Researcher: The target is a bacterial DUF4911 domain-containing protein: MNHQIPEKMTRMVFKVERKNINYIRNTLESYDGMALVRTLDPYKGLIEVYISPGCEKFIEELIEDLKNREGISFSKNDG

The starting nanobody, numbered sequentially along its chain, is: QWQLVESGGGLVQAGGSLRLSCTASGFTVSNNPMGWYRQTAGNEREWVAFILTSGSLYYADSVKGRFTISRDNAKNTVYLQMNSLKPEDTAVYYCATRRYGVSGSLSWGQGTPVTVSS

Modelled complex:
Amino acid sequence: MNHQIPEKMTRMVFKVERKNINYIRNTLESYDGMALVRTLDPYKGLIEVYISPGCEKFIEELIEDLKNREGISFSKNDG
Amino acid sequence: QWQLVESGGGLVQAGGSLRLSCTASGFTVSNNPMGWYRQTAGNEREWVAFILTSGSLYYADSVKGRFTISRDNAKNTVYLQMNSLKPEDTAVYYCATRRYGVSGSLSWGQGTPVTVSS
């Protein structure tokens, strides 16, 4: 990509509790075209969240709401 | 028992305006994310506008600058002010809320139809 990186989706990877994967997917995918959730490893609770350009703040606010209001654990998988 | 009741739909000429209302009962609009979706015949519902509990406002690209979501906490009501309407805005409009601790999916009202004539 020499002159631009247009329409590139932001990708985030999290470790979450297995029991919450469907709830998280349902929450984040309720807004058609804004985000897509893929399960990388259902046993380890690894998920990908792909966010459309321009939707990052909205999806991040939903994730913070899941964490702060509902107590759902999200860990970065850096390692 | 919770309920969402939409109203304000109707027939309007292109370039016109409508204000949709969504009155909630059984929960407080200020304590839950509230928003609007719309559905055209034969298509999936598409997101239009949302107001989060923080007060942050979000709009789909197709309606930015033309639609405004707001809420009136005293009336437990959320509004969608629709200006500069286009025939492409013709749809059944649904009020929606995210109910904490249920499925993560949105809960819906019964819808109010809007027709924008060309």

Modeller: All structures and binding changes here are computed predictions, with no measurement to confirm them.

Researcher: After Leu52Asp in CDR2, how well does the nanobody bind?

Modeller: Less well than before, the prediction says. The binder's Leu52 rests against the target's Phe58 and Glu61, and with aspartate no reliable bound arrangement emerges. A negative charge probably suits neither the aromatic ring nor the acidic glutamate. Leucine stays.

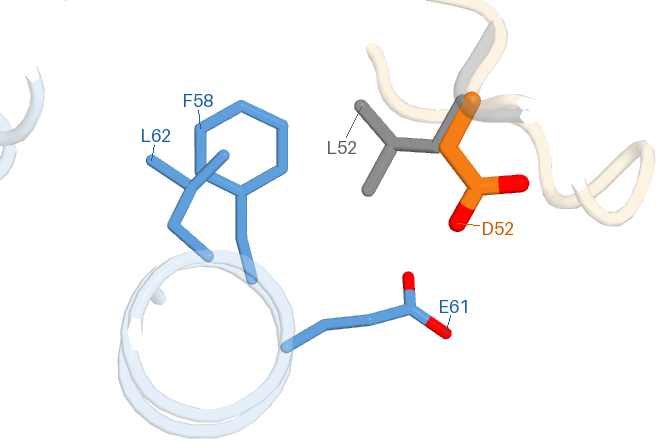
Leu52Asp is overlaid on the earlier design's pose, with the old side chain gray, the new one orange and target Phe58, Glu61 and Leu62 blue. Dashes in these pictures mark polar contacts in a single prediction; a bond that most other predictions lack is treated as absent in the text.

Researcher: How would Thr53Phe/Tyr58Pro, both in CDR2, change engagement with the target?

Modeller: Predicted engagement is about the same. The new Phe53 lies against the target's Asp65 and Arg69, which threonine only grazes, and its backbone hydrogen-bonds to Asp65. Pro58 still meets the target's Phe58 but gives up tyrosine's contact with Lys57 and hydrogen bond to Glu61. Some polar contacts elsewhere also go. Gains and losses may cancel, and neither edit is kept.

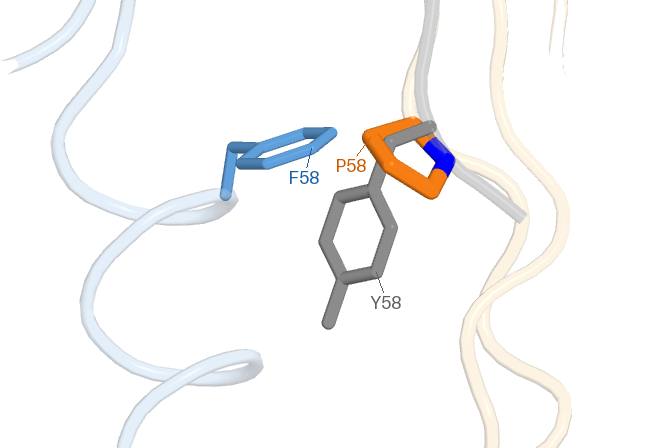
Tyr58Pro is shown beside target Phe58, with the old binder overlaid on the new pose.

Researcher: Suppose Arg98Lys/Gly104Trp were introduced into CDR3. What would happen to binding?

Modeller: It is predicted to improve greatly. Where glycine hardly reaches the target, Trp104 lies against its helical residues Asn22, Tyr23 and Asn26, and hydrogen-bonds through the backbone to Thr27. Lys98 keeps arginine's contact with the target's Thr27 and salt bridge to Glu70, trading the Asp65 salt bridge for a hydrogen bond to Tyr23. The broad indole ring plausibly buries more surface, though this pair alone cannot assign credit. With both edits, this becomes the best design so far.

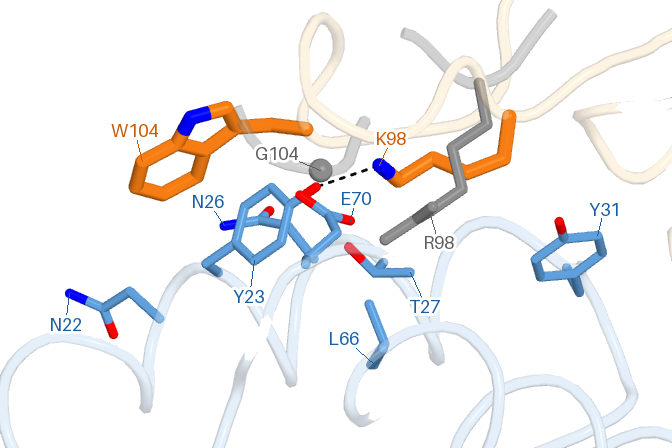
Arg98Lys/Gly104Trp is shown with target residues including Asn22, Tyr23, Asn26, Thr27 and Glu70.

Researcher: Would Trp104Gly, with Lys98 left in place, disrupt binding or help it?

Modeller: It weakens predicted binding. Glycine only brushes the target's Asn26 and Ser30, losing the ring's packing and the backbone bonds to Thr27. The binder's Lys98 also loses its salt bridge to target Glu70. This isolates a contribution from tryptophan, which may both cover the helix and steady CDR3. Trp104 stays.

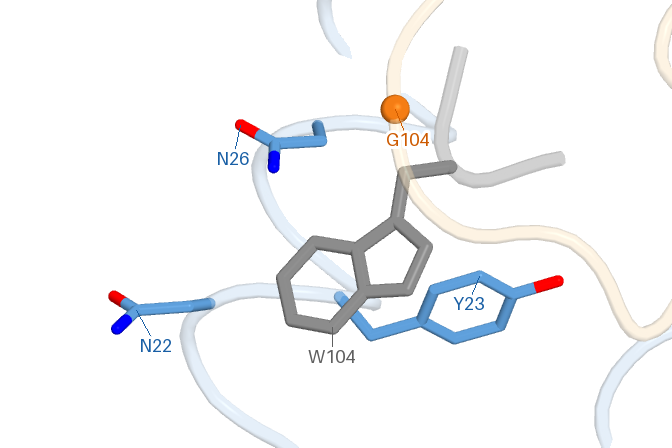
Trp104Gly is shown beside target Asn22, Tyr23 and Asn26.

Researcher: How does Lys98His/Ser103Gly, in CDR3, change affinity?

Modeller: It sharply lowers predicted affinity. No convincing complex forms to replace the one in which Lys98 meets the target's Tyr23, Thr27 and Glu70, and the Ser103 backbone bonds to Tyr23. Histidine, shorter and mostly uncharged, may be a poor partner for glutamate, while glycine may loosen the loop. Either could be responsible, and both are dropped.

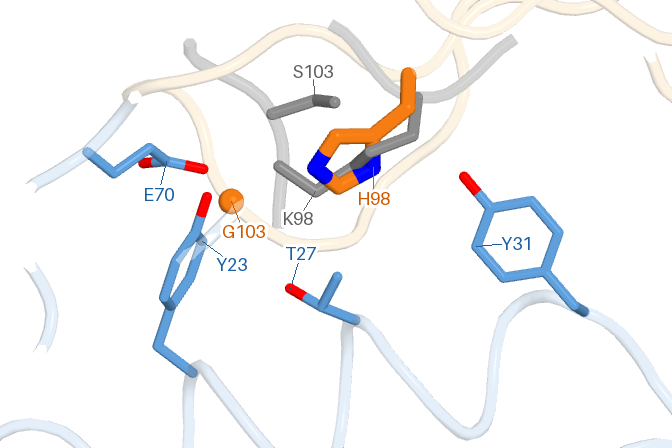
Lys98His/Ser103Gly is shown with target Tyr23, Thr27, Tyr31 and Glu70.

Researcher: What is the expected affinity change for the Leu52Tyr/Tyr100Asn variant?

Modeller: A large decrease is expected. In the best design so far, CDR3's Tyr100 hydrogen-bonds to the target's Asp65 and nestles against Asp65, Leu66, Arg69 and Glu70. Asparagine is probably too small to span that patch, while tyrosine at binder position 52 may crowd the target's Phe58 and Glu61. The variant has no dependable placement to check either idea against, and it is set aside.

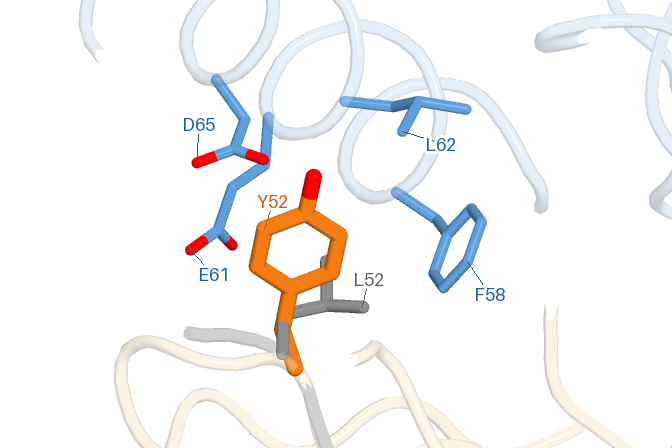
Leu52Tyr is shown beside target Phe58, Glu61, Leu62 and Asp65.

Researcher: After Ser103Asn, how well does the binder hold on?

Modeller: Less well, as modelled. The backbone of the binder's Ser103 hydrogen-bonds to the target's Tyr23, whereas asparagine merely skims that residue. Since the lost bond comes from the backbone, the larger side chain may act by shifting the loop. Serine is retained.

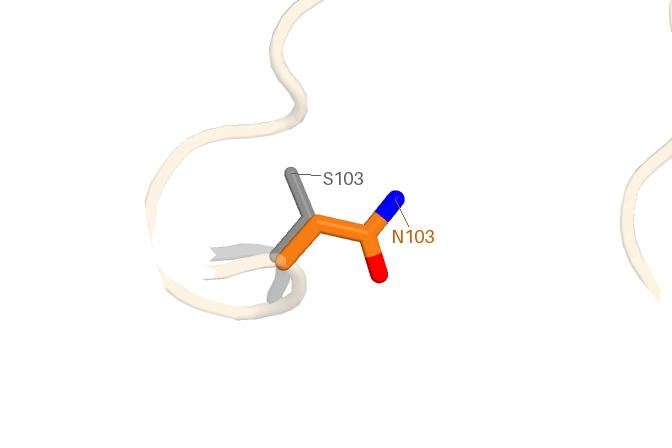
Ser103Asn is shown with no target residue close enough to be drawn.

Researcher: How would combining those earlier edits as Ser103Asn/Trp104Gly change engagement?

Modeller: It leaves modelled engagement about unchanged, although each edit alone weakens it. The tryptophan contacts go, as do the bonds from the binder's Lys98 to the target's Tyr23 and Glu70. In exchange, Asn103 hydrogen-bonds to target Asn26, Lys98 bonds to target Thr27, and the binder's Pro33 meets target Tyr31. Glycine may let the loop settle in a way that suits asparagine, so the effects of neighbouring edits need not add up. The best design so far keeps Ser103 and Trp104.

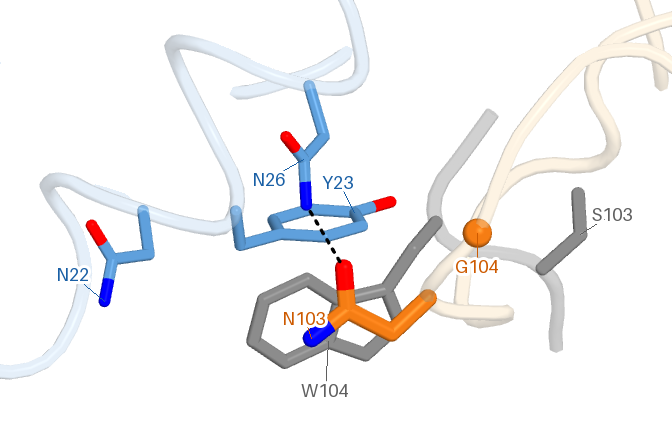
Ser103Asn/Trp104Gly is shown beside target Asn22, Tyr23 and Asn26.

Researcher: Suppose the binder carried Pro33Gly/Lys98Gly. What would happen?

Modeller: Binding is predicted to weaken greatly. Pro33, in CDR1, normally touches the target's Leu62, while Lys98 reaches its Tyr23, Thr27 and Glu70. With glycines, the binder cannot be placed with any certainty. Losing both side chains probably costs contacts and loop rigidity, though their shares cannot be separated. Neither edit goes forward.

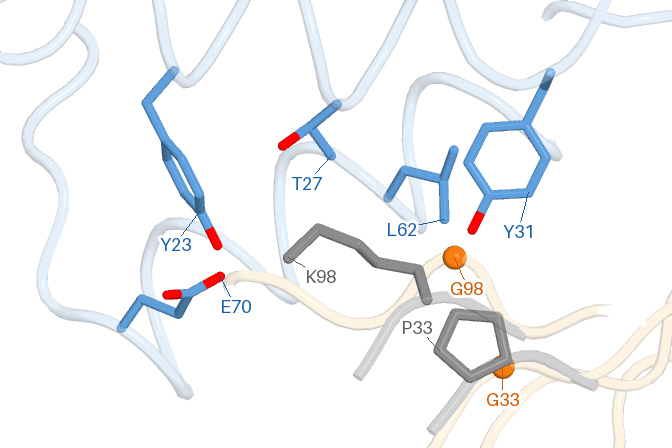
Pro33Gly/Lys98Gly is overlaid on the earlier design's pose, with target Tyr23, Thr27, Tyr31, Leu62 and Glu70.

Researcher: Would Lys98Asn/Tyr100Lys enhance binding or disrupt it?

Modeller: It severely disrupts predicted binding, leaving no trustworthy bound structure. CDR3 keeps a positive charge, but moving it apparently cannot replace Lys98's salt bridge to the target's Glu70 together with Tyr100's fit against its Asp65, Leu66 and Arg69. Placement and shape seem to matter beyond net charge. Both edits are discarded.

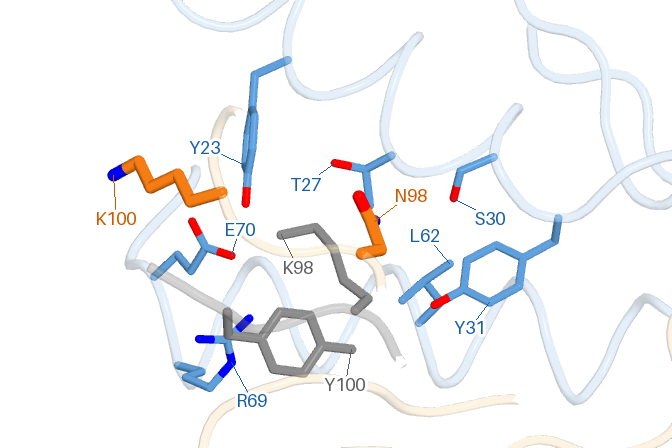
Lys98Asn/Tyr100Lys is shown with target residues including Tyr23, Thr27, Arg69 and Glu70.

Researcher: How does Leu52Phe change affinity for the target?

Modeller: It probably lowers predicted affinity, though that is uncertain. Phenylalanine keeps leucine's contacts with the target's Phe58 and Glu61 and adds Leu62. Other contacts come and go, and the losses include the hydrogen bond from the binder's Thr53 to target Asp65. The ring may nudge its neighbours out of place despite being suitably hydrophobic. Leucine remains.

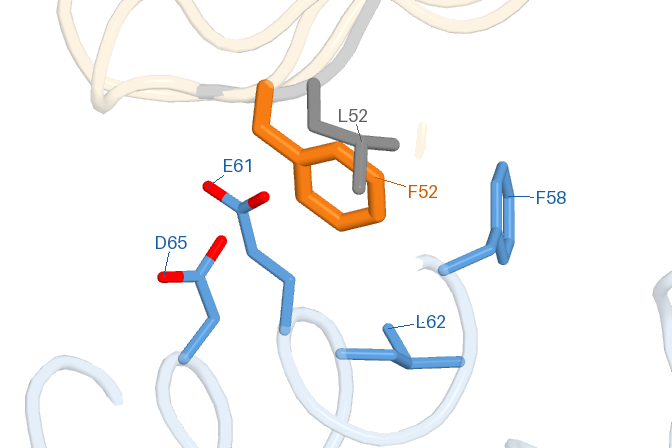
Leu52Phe is shown beside target Phe58, Glu61, Leu62 and Asp65.

Researcher: What affinity change is expected for Thr53Ser/Trp104Gly?

Modeller: A decrease is expected. Serine keeps threonine's hydrogen bond to the target's Asp65 but, lacking the methyl group, no longer presses against Asp65 and Arg69. Glycine again gives up tryptophan's hold on the helix, and the binder's Lys98 loses its bonds to target Tyr23 and Glu70. This resembles Trp104Gly alone, so serine's effect is unclear. Neither edit is adopted.

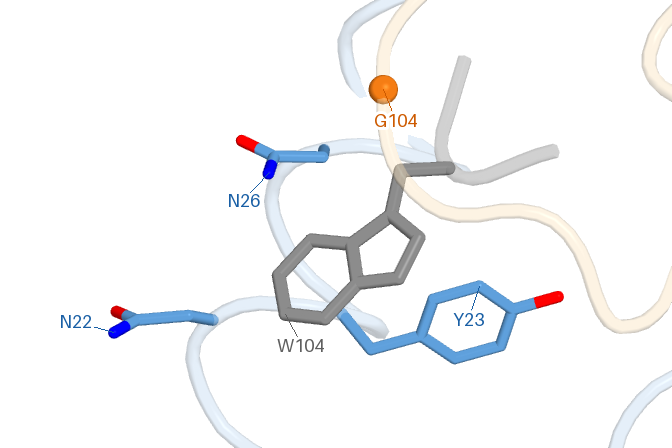
Trp104Gly is shown with target Asn22, Tyr23 and Asn26.

Researcher: After Tyr100Ala alone, how well does the nanobody bind?

Modeller: Far less well, by prediction. Alanine still touches the target's Glu70 but loses the hydrogen bond to Asp65 and the packing against Asp65, Leu66 and Arg69. A backbone bond from the binder's Trp104 to target Thr27 also disappears. This single edit points to the tyrosine side chain as an anchor, without separating the ring's role from the hydroxyl's. Tyr100 stays.

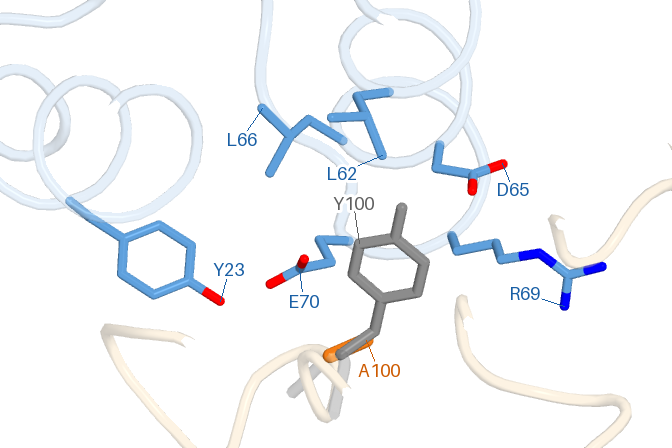
Tyr100Ala is shown with target residues including Asp65, Leu66, Arg69 and Glu70.

Researcher: How would Tyr100Glu/Gly101Arg, in CDR3, change engagement?

Modeller: It greatly weakens computed engagement. Arg101 lies against the target's Tyr23 and forms a salt bridge with Glu70, to which glycine offers a backbone hydrogen bond. But the binder's Lys98 loses its bonds to those same partners, and Glu100 makes none of tyrosine's contacts. Arginine may simply displace lysine, while glutamate may be repelled by the target's Asp65 and Glu70. The pair is dropped.

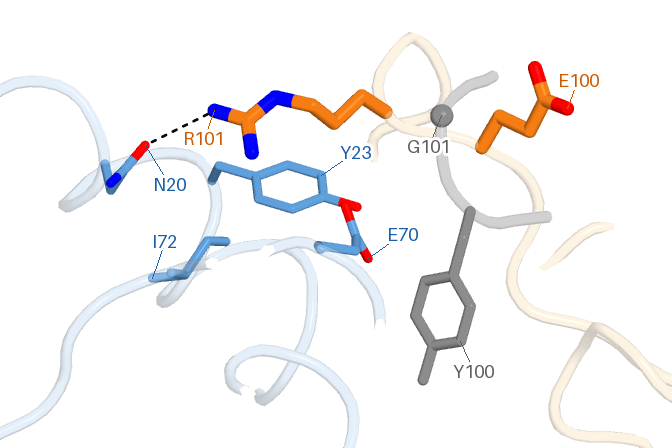
Tyr100Glu/Gly101Arg is shown near target Asn20, Tyr23, Glu70 and Ile72, with the old binder overlaid on the new pose.

Researcher: Suppose Asn31Thr were introduced into CDR1. What would happen to binding?

Modeller: It is predicted to improve. Both asparagine and threonine only graze the target's Arg69, and elsewhere the binder's Tyr58 loses its packing against target Glu61. The contacts do not explain the gain. Thr31 joins Lys98 and Trp104 in the best design so far.

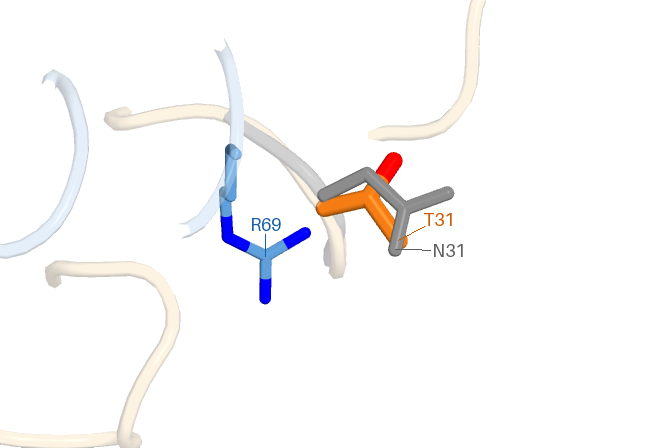
Asn31Thr is shown beside target Arg69.

Researcher: Would Leu52His disrupt binding or strengthen it?

Modeller: Predicted binding is badly disrupted. Leucine now sits against the target's Phe58, Glu61 and Leu62, and with histidine there is no credible docked arrangement. A rigid, polar ring probably fits this largely hydrophobic spot poorly. Leucine is kept.

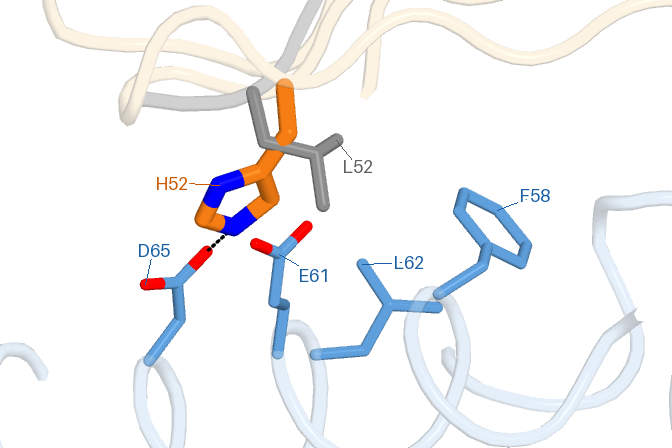
Leu52His is shown beside target Phe58, Glu61, Leu62 and Asp65.

Researcher: Which design comes out best overall?

Modeller: The one carrying Asn31Thr/Arg98Lys/Gly104Trp. It is predicted to bind far better than the start, and its interface is modelled with confidence. Its sequence is: QWQLVESGGGLVQAGGSLRLSCTASGFTVSTNPMGWYRQTAGNEREWVAFILTSGSLYYADSVKGRFTISRDNAKNTVYLQMNSLKPEDTAVYYCATKRYGVSWSLSWGQGTPVTVSS

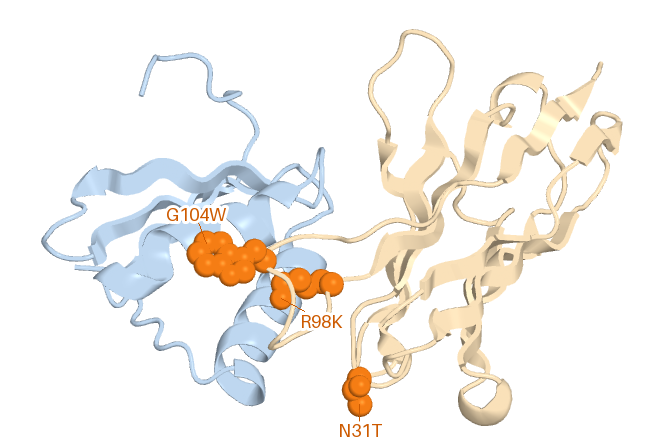
The whole final complex is shown with the target pale blue, the binder pale orange and the side chains that differ from the start as orange spheres.

Researcher: What does this target want from a binder?

Modeller: The predictions favor aromatic CDR3 side chains laid against its helices. Tyr100 covers the target's Asp65, Leu66, Arg69 and Glu70, while Trp104 covers its Asn22, Tyr23 and Asn26. They also favor a long, positive side chain at binder position 98 that reaches target Glu70, although lysine is only ever changed alongside another residue. Serine is preferred to asparagine at 103 when Trp104 is present, and threonine to asparagine at 31, for no evident structural reason.

In CDR2, the predictions favor a medium-sized hydrophobic residue, Leu52, against the target's Phe58 and Leu62. Around it, the binder's Ser54, Ser56 and Tyr58 hydrogen-bond to target Glu61, and Thr53 to target Asp65. The binder's Tyr37, Arg45, Trp47 and Phe50 meet the target loop bearing Tyr31, Asp32 and Met34, though no variant probes them.

The predictions disfavor acidic or polar replacements at binder position 52, and probably bulkier rings there too. They also argue against giving up Tyr100, removing the charge at 98, or stripping Trp104 without a compensating edit beside it.